# Reshaping a minibinder against an archaeal VapC

The target is VapC, a ribonuclease from Archaea, and the sequence used here may represent just one domain. The binding site is a largely helical surface, with aromatic side chains flanked by loops and charged residues.

Target sequence: MRFVDASVFVHAFLKPRRRLKPHEAEIKEAAKVIVRRIDGGEEVGLTVVQLAEIANILERYMPLEKALQVEKFLIYAPNVEVYGVDRRACAEALKVAEERGVGLSDAIAYVLMLQNNVEEIYSFDRDFDKLEGVRRLTSPTP

The starting binder has 74 residues and three helices: MTEREREELEDRLGQAFLLRVKEIVKMRKAGVSRSELSDSDKRALSGYEAVRKEFAGKGISAFLQAIRKLAAAM

Predicted complex (target, then binder):
């Protein structure tokens, strides 16, 4: 089982405002491949913090009904685990964020990954490369 | 019933169905064998697996619509 963060859904679902450069198009296609695997039943996890980030971004940049379809999938799909986050987990994540120079939301995902023995995350956010014991993936592995 | 009311009902039924399947999957992970499931739970799980297989990689909206249809038929 792998974690997934908001960057995957943002790249997969948001329409570009201009013609994409080749590397940007590659990232968008890679994000779509990951979403297709999740849509196809690959088991993934995320915290309520990542869910809220996805919701805020998609709702700002696409029609509400379409954004809610993605959110309904993430909340209800049997292959998607949404982890709760309490104040203690946030406090632990803050220490990680300060030590590693990453944002709190990334650190919260990291803490929950460690708590659940999850070693891999689908993400286009390079800040996960600063976090020991987890591996950032930009494509499904065979 | 209005079209809007029907759509809302079908959406609620689909959500309830997926929550039911999620509970079944959790039971299976906890060691409950498929043969130990009720006939109703076996049908729910089998229906979900069929929709998942048919709609793999075809998009979230298509998957959710297929689930609404399945749940309404049950």
């Amino acid at each position: 089982m792998r974690f997934v963060d908001a960057s995957v859904f943002v790249h997969a679902f948001l329409k570009p405002r201009r013609r994409l450069k080749p590397h940007e198009a590659e990232i968008k296609e890679a994000a779509k491949v990951i979403v297709r695997r999740i849509d196809g039943g690959e088991e993934v996890g995320l915290t309520v913090v990542q869910l809220a980030e996805i919701a805020n971004i998609l709702e700002r940049y696409m029609p509400l009904e379409k954004a809610l379809q993605v959110e309904k999938f993430l909340i209800y799909a049997p292959n998607v685990e949404v982890y709760g986050v309490d104040r203690r987990a946030c406090a632990e994540a803050l220490k990680v964020a300060e030590e590693r120079g990453v944002g709190l939301s990334d650190a919260i995902a990291y803490v929950l990954m460690l708590q659940n023995n999850v070693e891999e995350i689908y993400s286009f956010d390079r800040d996960f490369d600063k976090l020991e014991g987890v591996r950032r993936l930009t494509s499904p592995t065979p | 019933m209005t079209e809007r009311e029907r759509e809302e009902l079908e959406d609620r039924l689909g959500q309830a169905f997926l929550l039911r399947v999620k509970e079944i999957v959790k039971m299976r992970k906890a060691g409950v064998s498929r043969s130990e499931l009720s006939d109703s739970d076996k049908r729910a799980l089998s229906g979900y697996e069929a929709v998942r297989k048919e709609f793999a990689g075809k998009g979230i909206s298509a998957f959710l619509q297929a689930i609404r249809k399945l749940a309404a038929a049950m």

All structures and binding effects here are computed estimates, untested at the bench. Each variant is built on the best design so far, the incumbent. Mutations are always in the binder, and the partners they contact are always in the target.

## 1. K22→M

K22, in the binder's first helix, hydrogen-bonds to the backbone of target I75, A77 and V80 and lies against P78. The K22→M variant is predicted to be a far worse binder than the starting design, which stays. It cannot be placed reliably on the target. Methionine has similar reach but no side-chain donor, so the backbone carbonyls probably lose an important partner.

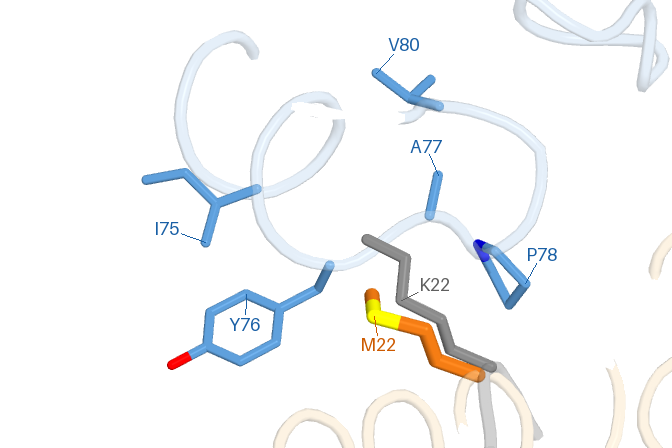
K22→M beside target I75, A77, P78 and V80, with the old side chain gray, the new one orange and target residues blue. Each close-up shows one of several predicted models, with close polar atoms joined by dashes; the description keeps to bonds found in a majority of the models.

## 2. Q15→N and K22→R

Q15 rests on target Y76, while K22 holds the neighboring backbone. With these mutations, predicted affinity increases, and the variant becomes the incumbent.

N15 still meets Y76. R22 gives up the bond to I75, keeps the A77, P78 and V80 contacts, and adds a salt bridge to target E81. Elsewhere, binder I60 gains target V70, and binder K58 loses a backbone hydrogen bond to target D39. Arginine's broad guanidinium can serve carbonyls and a carboxylate together, a plausible source of the gain, though N15 may contribute.

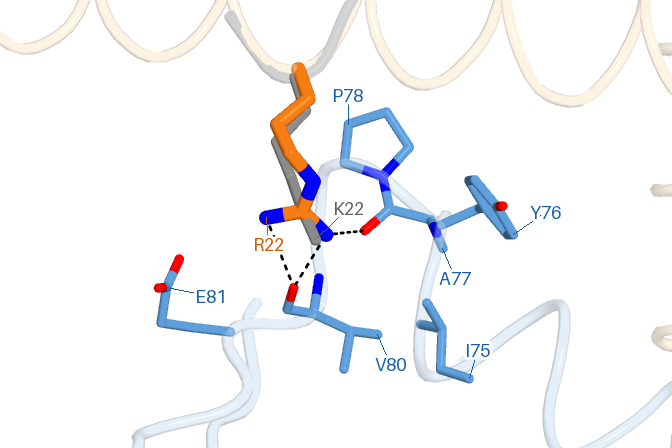
K22→R with target A77, P78, V80 and E81.

## 3. N15→T, L18→V and F63→Y

N15 touches target Y76, L18 spans Y76 and P78, and F63, in the third helix, leans on F73. The modeled outcome for target engagement is a loss, so the incumbent stands. T15 and Y63 keep their partners, but V18 no longer reaches P78. The shorter side chain may be responsible, although it is not tested alone.

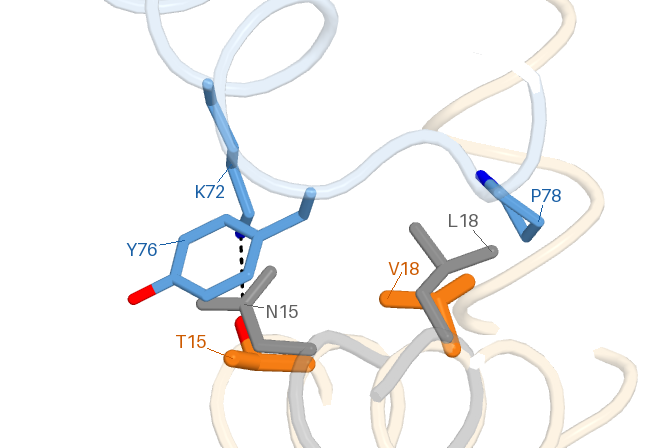
L18→V and N15→T near target K72, Y76 and P78.

## 4. R22→S, S61→W and R68→W

R22 links the target backbone and E81. In the third helix, S61 hydrogen-bonds to target Q69, and R68 sits near the similarly charged K72. This variant looks, in the prediction, like a much worse binder than the incumbent. No dependable binding mode emerges. Serine is probably too short to replace arginine, and the tryptophans may add crowding.

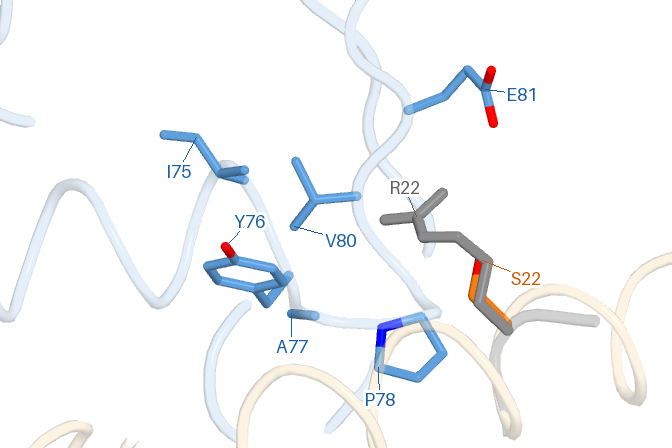
R22→S beside target A77, P78, V80 and E81.

## 5. R22→L and K58→R

R22 bonds to target A77, V80 and E81, whereas loop residue K58 only grazes D39. As a result of these mutations, computed affinity falls sharply. The binder's placement becomes uncertain. Leucine can form neither the hydrogen bonds nor the salt bridge, making it the likelier cause.

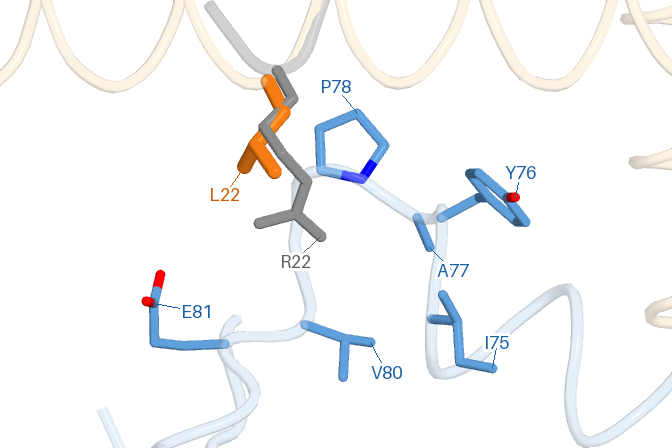
R22→L facing target A77, P78, V80 and E81.

## 6. N15→D, R52→G and G59→L

N15 lies on target Y76, R52 in the second helix covers G40 and G41, and the backbone of loop residue G59 hydrogen-bonds to D39. The expected effect on engagement is a large loss. Without a trustworthy complex, the causes are conjecture: glycine removes packing and may loosen the helix, leucine may strain the loop, and aspartate puts charge against an aromatic ring.

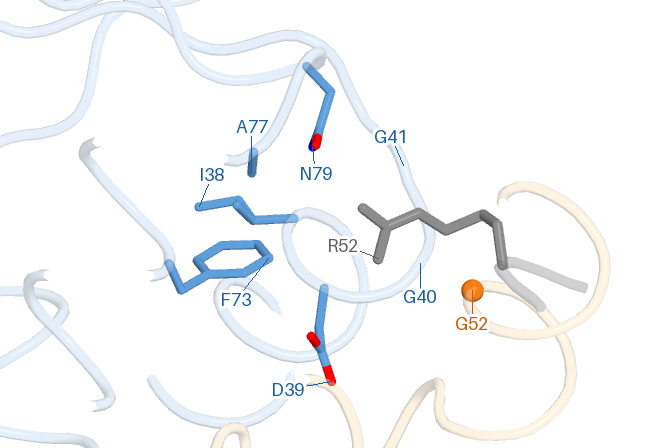
R52→G near target D39, G40, G41 and N79.

## 7. R22→M and G59→H

R22 engages the target backbone around P78, along with E81, and G59 bonds to D39. The variant is modeled as a far poorer binder than the incumbent. It finds no convincing position. Methionine again removes the donor at position 22, which may be enough to explain the result whatever histidine does.

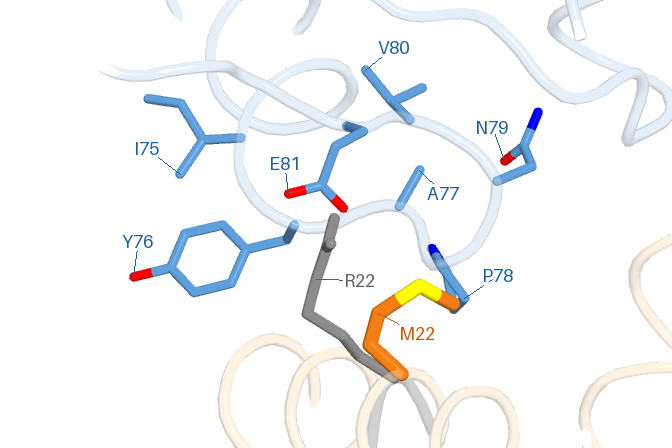
R22→M, with the variant laid onto the incumbent's pose, near target A77, P78, V80 and E81.

## 8. R52→I, A56→G and Q65→E

R52 rests on target G40 and G41, loop residue A56 brushes G40, and Q65 in the third helix has no regular partner. With these changes, predicted affinity rises, and all three pass into the new incumbent.

I52 sits against G40, G56 skims D39 and G40, and E65 remains unengaged. The contacts do not explain the gain. A compact hydrophobic group may suit the exposed glycine, or the binder's loop may settle more easily.

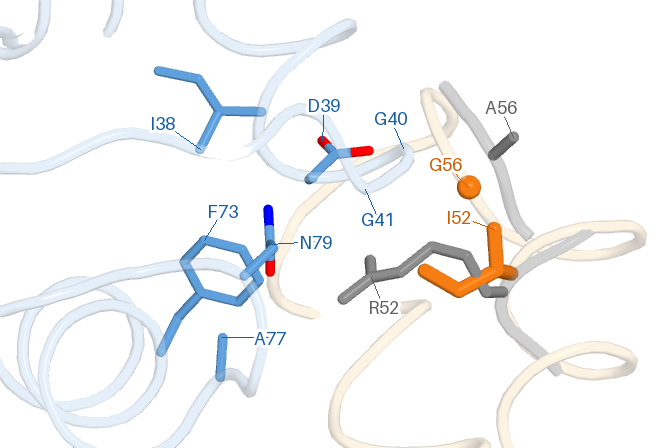
R52→I and A56→G beside target D39, G40 and G41.

## 9. L19→Y, G57→R and F63→M

L19, in the first helix, contacts target Y76, the loop backbone at G57 bonds to D39, and F63 meets F73. The computed result for engagement is a severe loss. The docking is too uncertain to interpret. Arginine might disfavor a turn that glycine allows, while the other mutations could disturb packing against the aromatic rings.

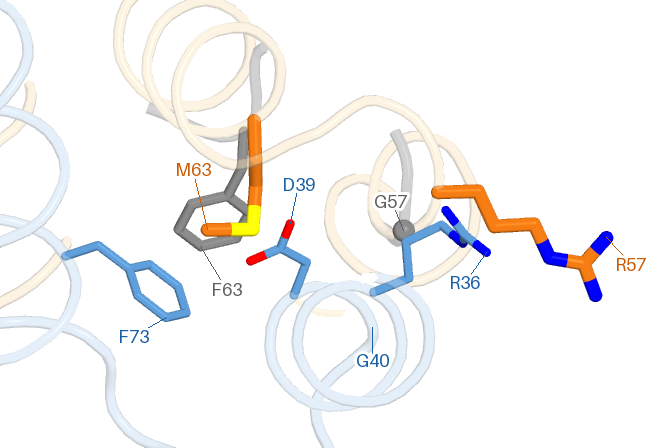
F63→M and G57→R with target R36, D39, G40 and F73.

## 10. L19→Y, V21→W and K58→N

L19 and V21 fit against target Y76 and P78 respectively, and K58 lightly contacts D39. This variant is expected to bind far less well than the incumbent. No reliable arrangement appears. Larger rings may hold the first helix off the target. Both variants containing Y19 fare badly, but neither isolates it.

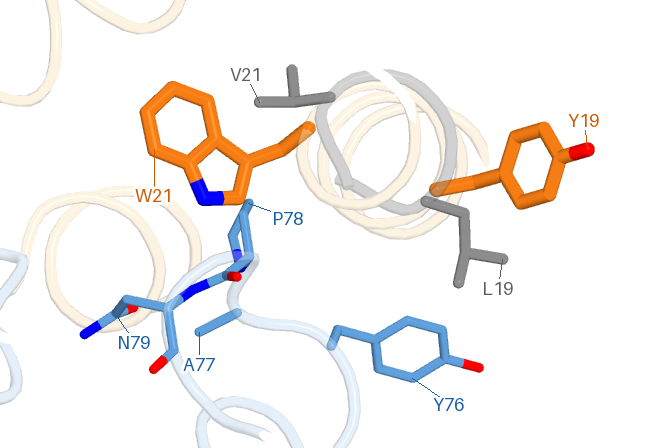
L19→Y and V21→W, superimposed on the incumbent's pose, beside target Y76 and P78.

## 11. L18→W and Y48→L

L18 touches target Y76 and P78, and Y48 reaches the same proline from the second helix. As a result of the pair, modeled affinity drops steeply. The binder's orientation is unresolved. Tryptophan may overfill one side of the niche around P78 while leucine leaves a gap on the other.

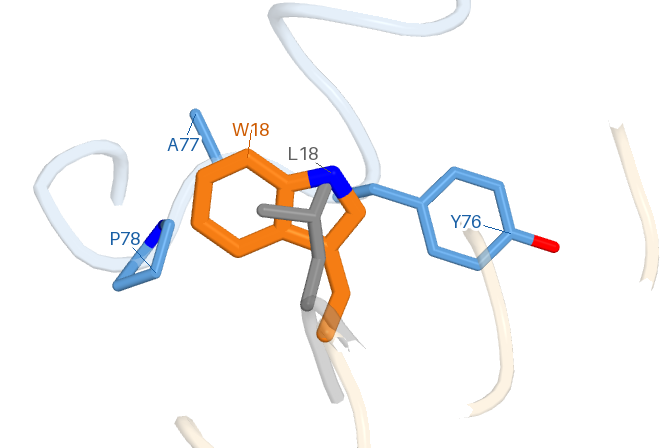
L18→W, overlaid on the incumbent's pose, with target Y76, A77 and P78.

## 12. N15→L, I52→R and G56→A

N15 contacts target Y76, I52 covers G40, and G56 just reaches D39 and G40. The predicted outcome for engagement is a loss, and the incumbent is kept.

L15 and A56 make much the same contacts as their predecessors. R52 lies over G40 and G41 and hydrogen-bonds to N79 and the D39 backbone, so a richer set of contacts accompanies a poorer result. This fits a preference for I52 or G56, but leucine at position 15 could also be costly.

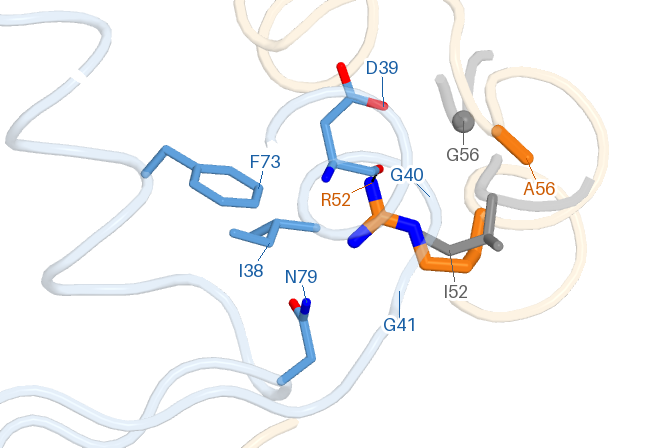
I52→R and G56→A near target D39, G40, G41 and N79.

## 13. Y48→M, G59→Q and I60→F

Y48 leans on target P78, G59 bonds to D39, and I60, opening the third helix, nestles among F13, V70 and F73. In the model, this variant looks like a far worse binder than the incumbent. It has no well-defined placement. Phenylalanine may be too bulky for that recess, though losing the tyrosine or glycine could matter as much.

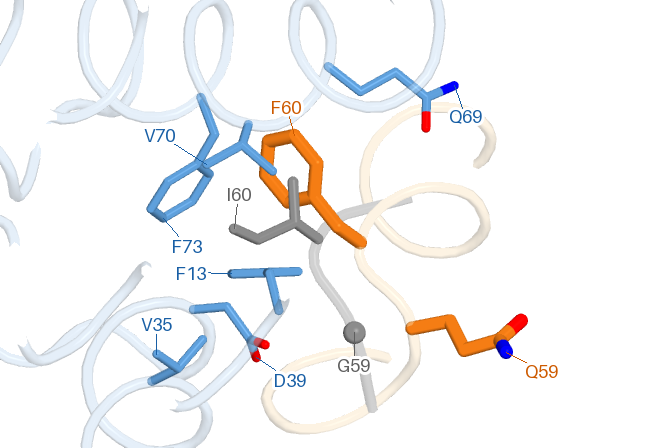
I60→F and G59→Q, laid onto the incumbent's pose, near target F13, D39, V70 and F73.

## 14. G59→R and I60→V

G59 ties the loop backbone to target D39, and I60 contacts F13, V70 and F73. With both replaced, expected affinity decreases greatly.

Here the complex can be read. R59 has no consistent partner, and V60 retains only F73. Hydrogen bonds from binder G57 to target D39 and from binder S61 to target Q69 also disappear. The loop and the start of the helix seem to seat as a unit, which either mutation could upset.

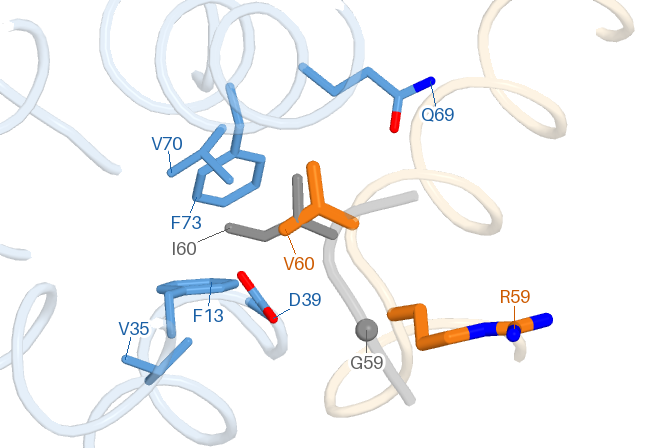
I60→V and G59→R with target F13, D39, Q69, V70 and F73.

## 15. Y48→E and L64→R

Y48 covers target P78, and L64 in the third helix lies along Q69 and K72. The computed consequence for engagement is a heavy loss. No credible complex results. Glutamate is probably a poor partner for the proline ring, and arginine may be repelled by K72.

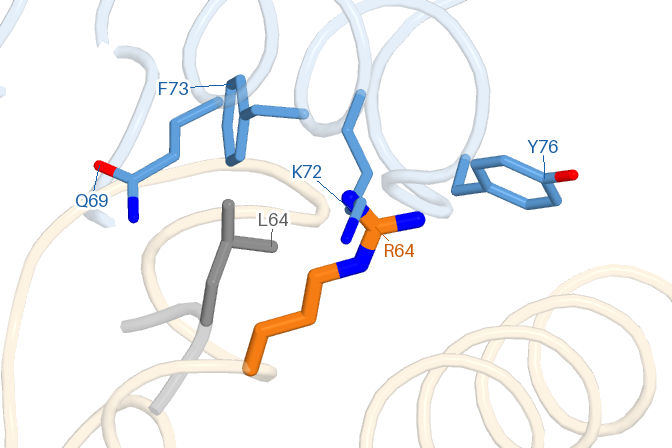
L64→R, superimposed on the incumbent's pose, beside target Q69, K72, F73 and Y76.

## 16. F55→E

F55, at the end of the second helix, makes only glancing contact with target D39. The F55→E variant is predicted to be a better binder than the incumbent and replaces it. E55 has no persistent target partner, so direct contacts do not account for the gain. Trading a possibly exposed ring for a polar group may favor the local fold.

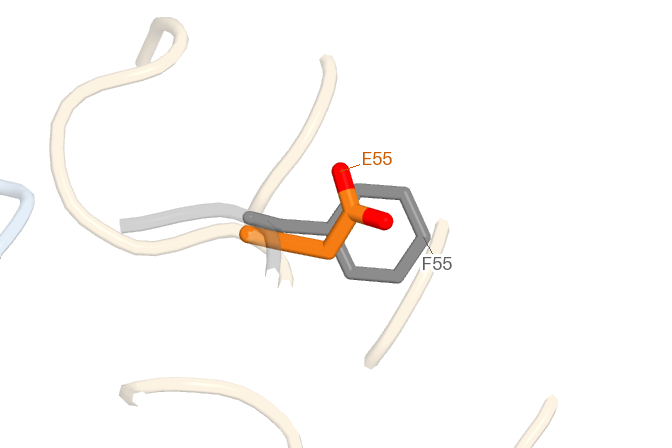
F55→E, with no target residue near enough to be drawn.

## What the predictions favor

The best design overall is variant 16, carrying Q15→N, K22→R, R52→I, F55→E, A56→G and Q65→E. It is predicted to bind far better than the start, with a confidently modeled interface.

Final sequence: MTEREREELEDRLGNAFLLRVREIVKMRKAGVSRSELSDSDKRALSGYEAVIKEEGGKGISAFLEAIRKLAAAM

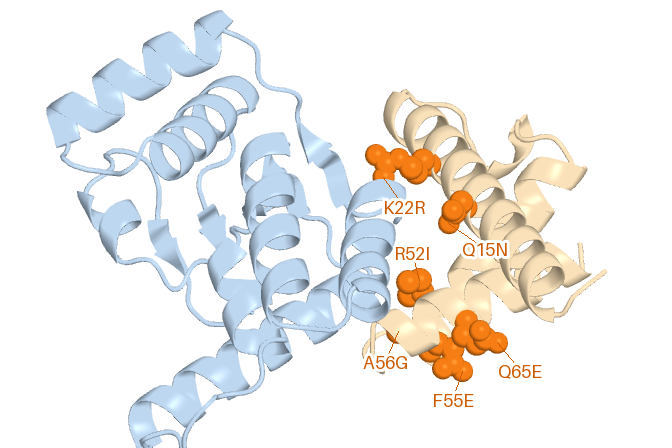
The final complex, with the target pale blue, the binder pale orange and side chains that differ from the start as orange spheres.

The predictions favor a long, positively charged donor at binder position 22, with arginine reaching both the target backbone and E81. Around target Y76 and P78, they favor keeping binder N15, the moderately sized aliphatics L18, L19 and V21, and aromatic Y48. Binder D11 and K29 form salt bridges to target K72 and E43, though neither is varied.

Target D39 is met by the backbone of binder residues 57 to 59, where keeping both glycines is favored. Nearby, the preferred binder has I52 and G56, introduced together with E65, and glutamate at 55. Its hydrophobic I60, F63 and L64 cover the patch around target F73, while S61 bonds to target Q69.

The changes to avoid are a nonpolar or short residue at 22, replacement of those loop glycines, bulkier rings on the first helix, a resized side chain at 60, and charge at 48 or 64. Apart from K22→M, these cautions come from combined mutations, so each remains an inference.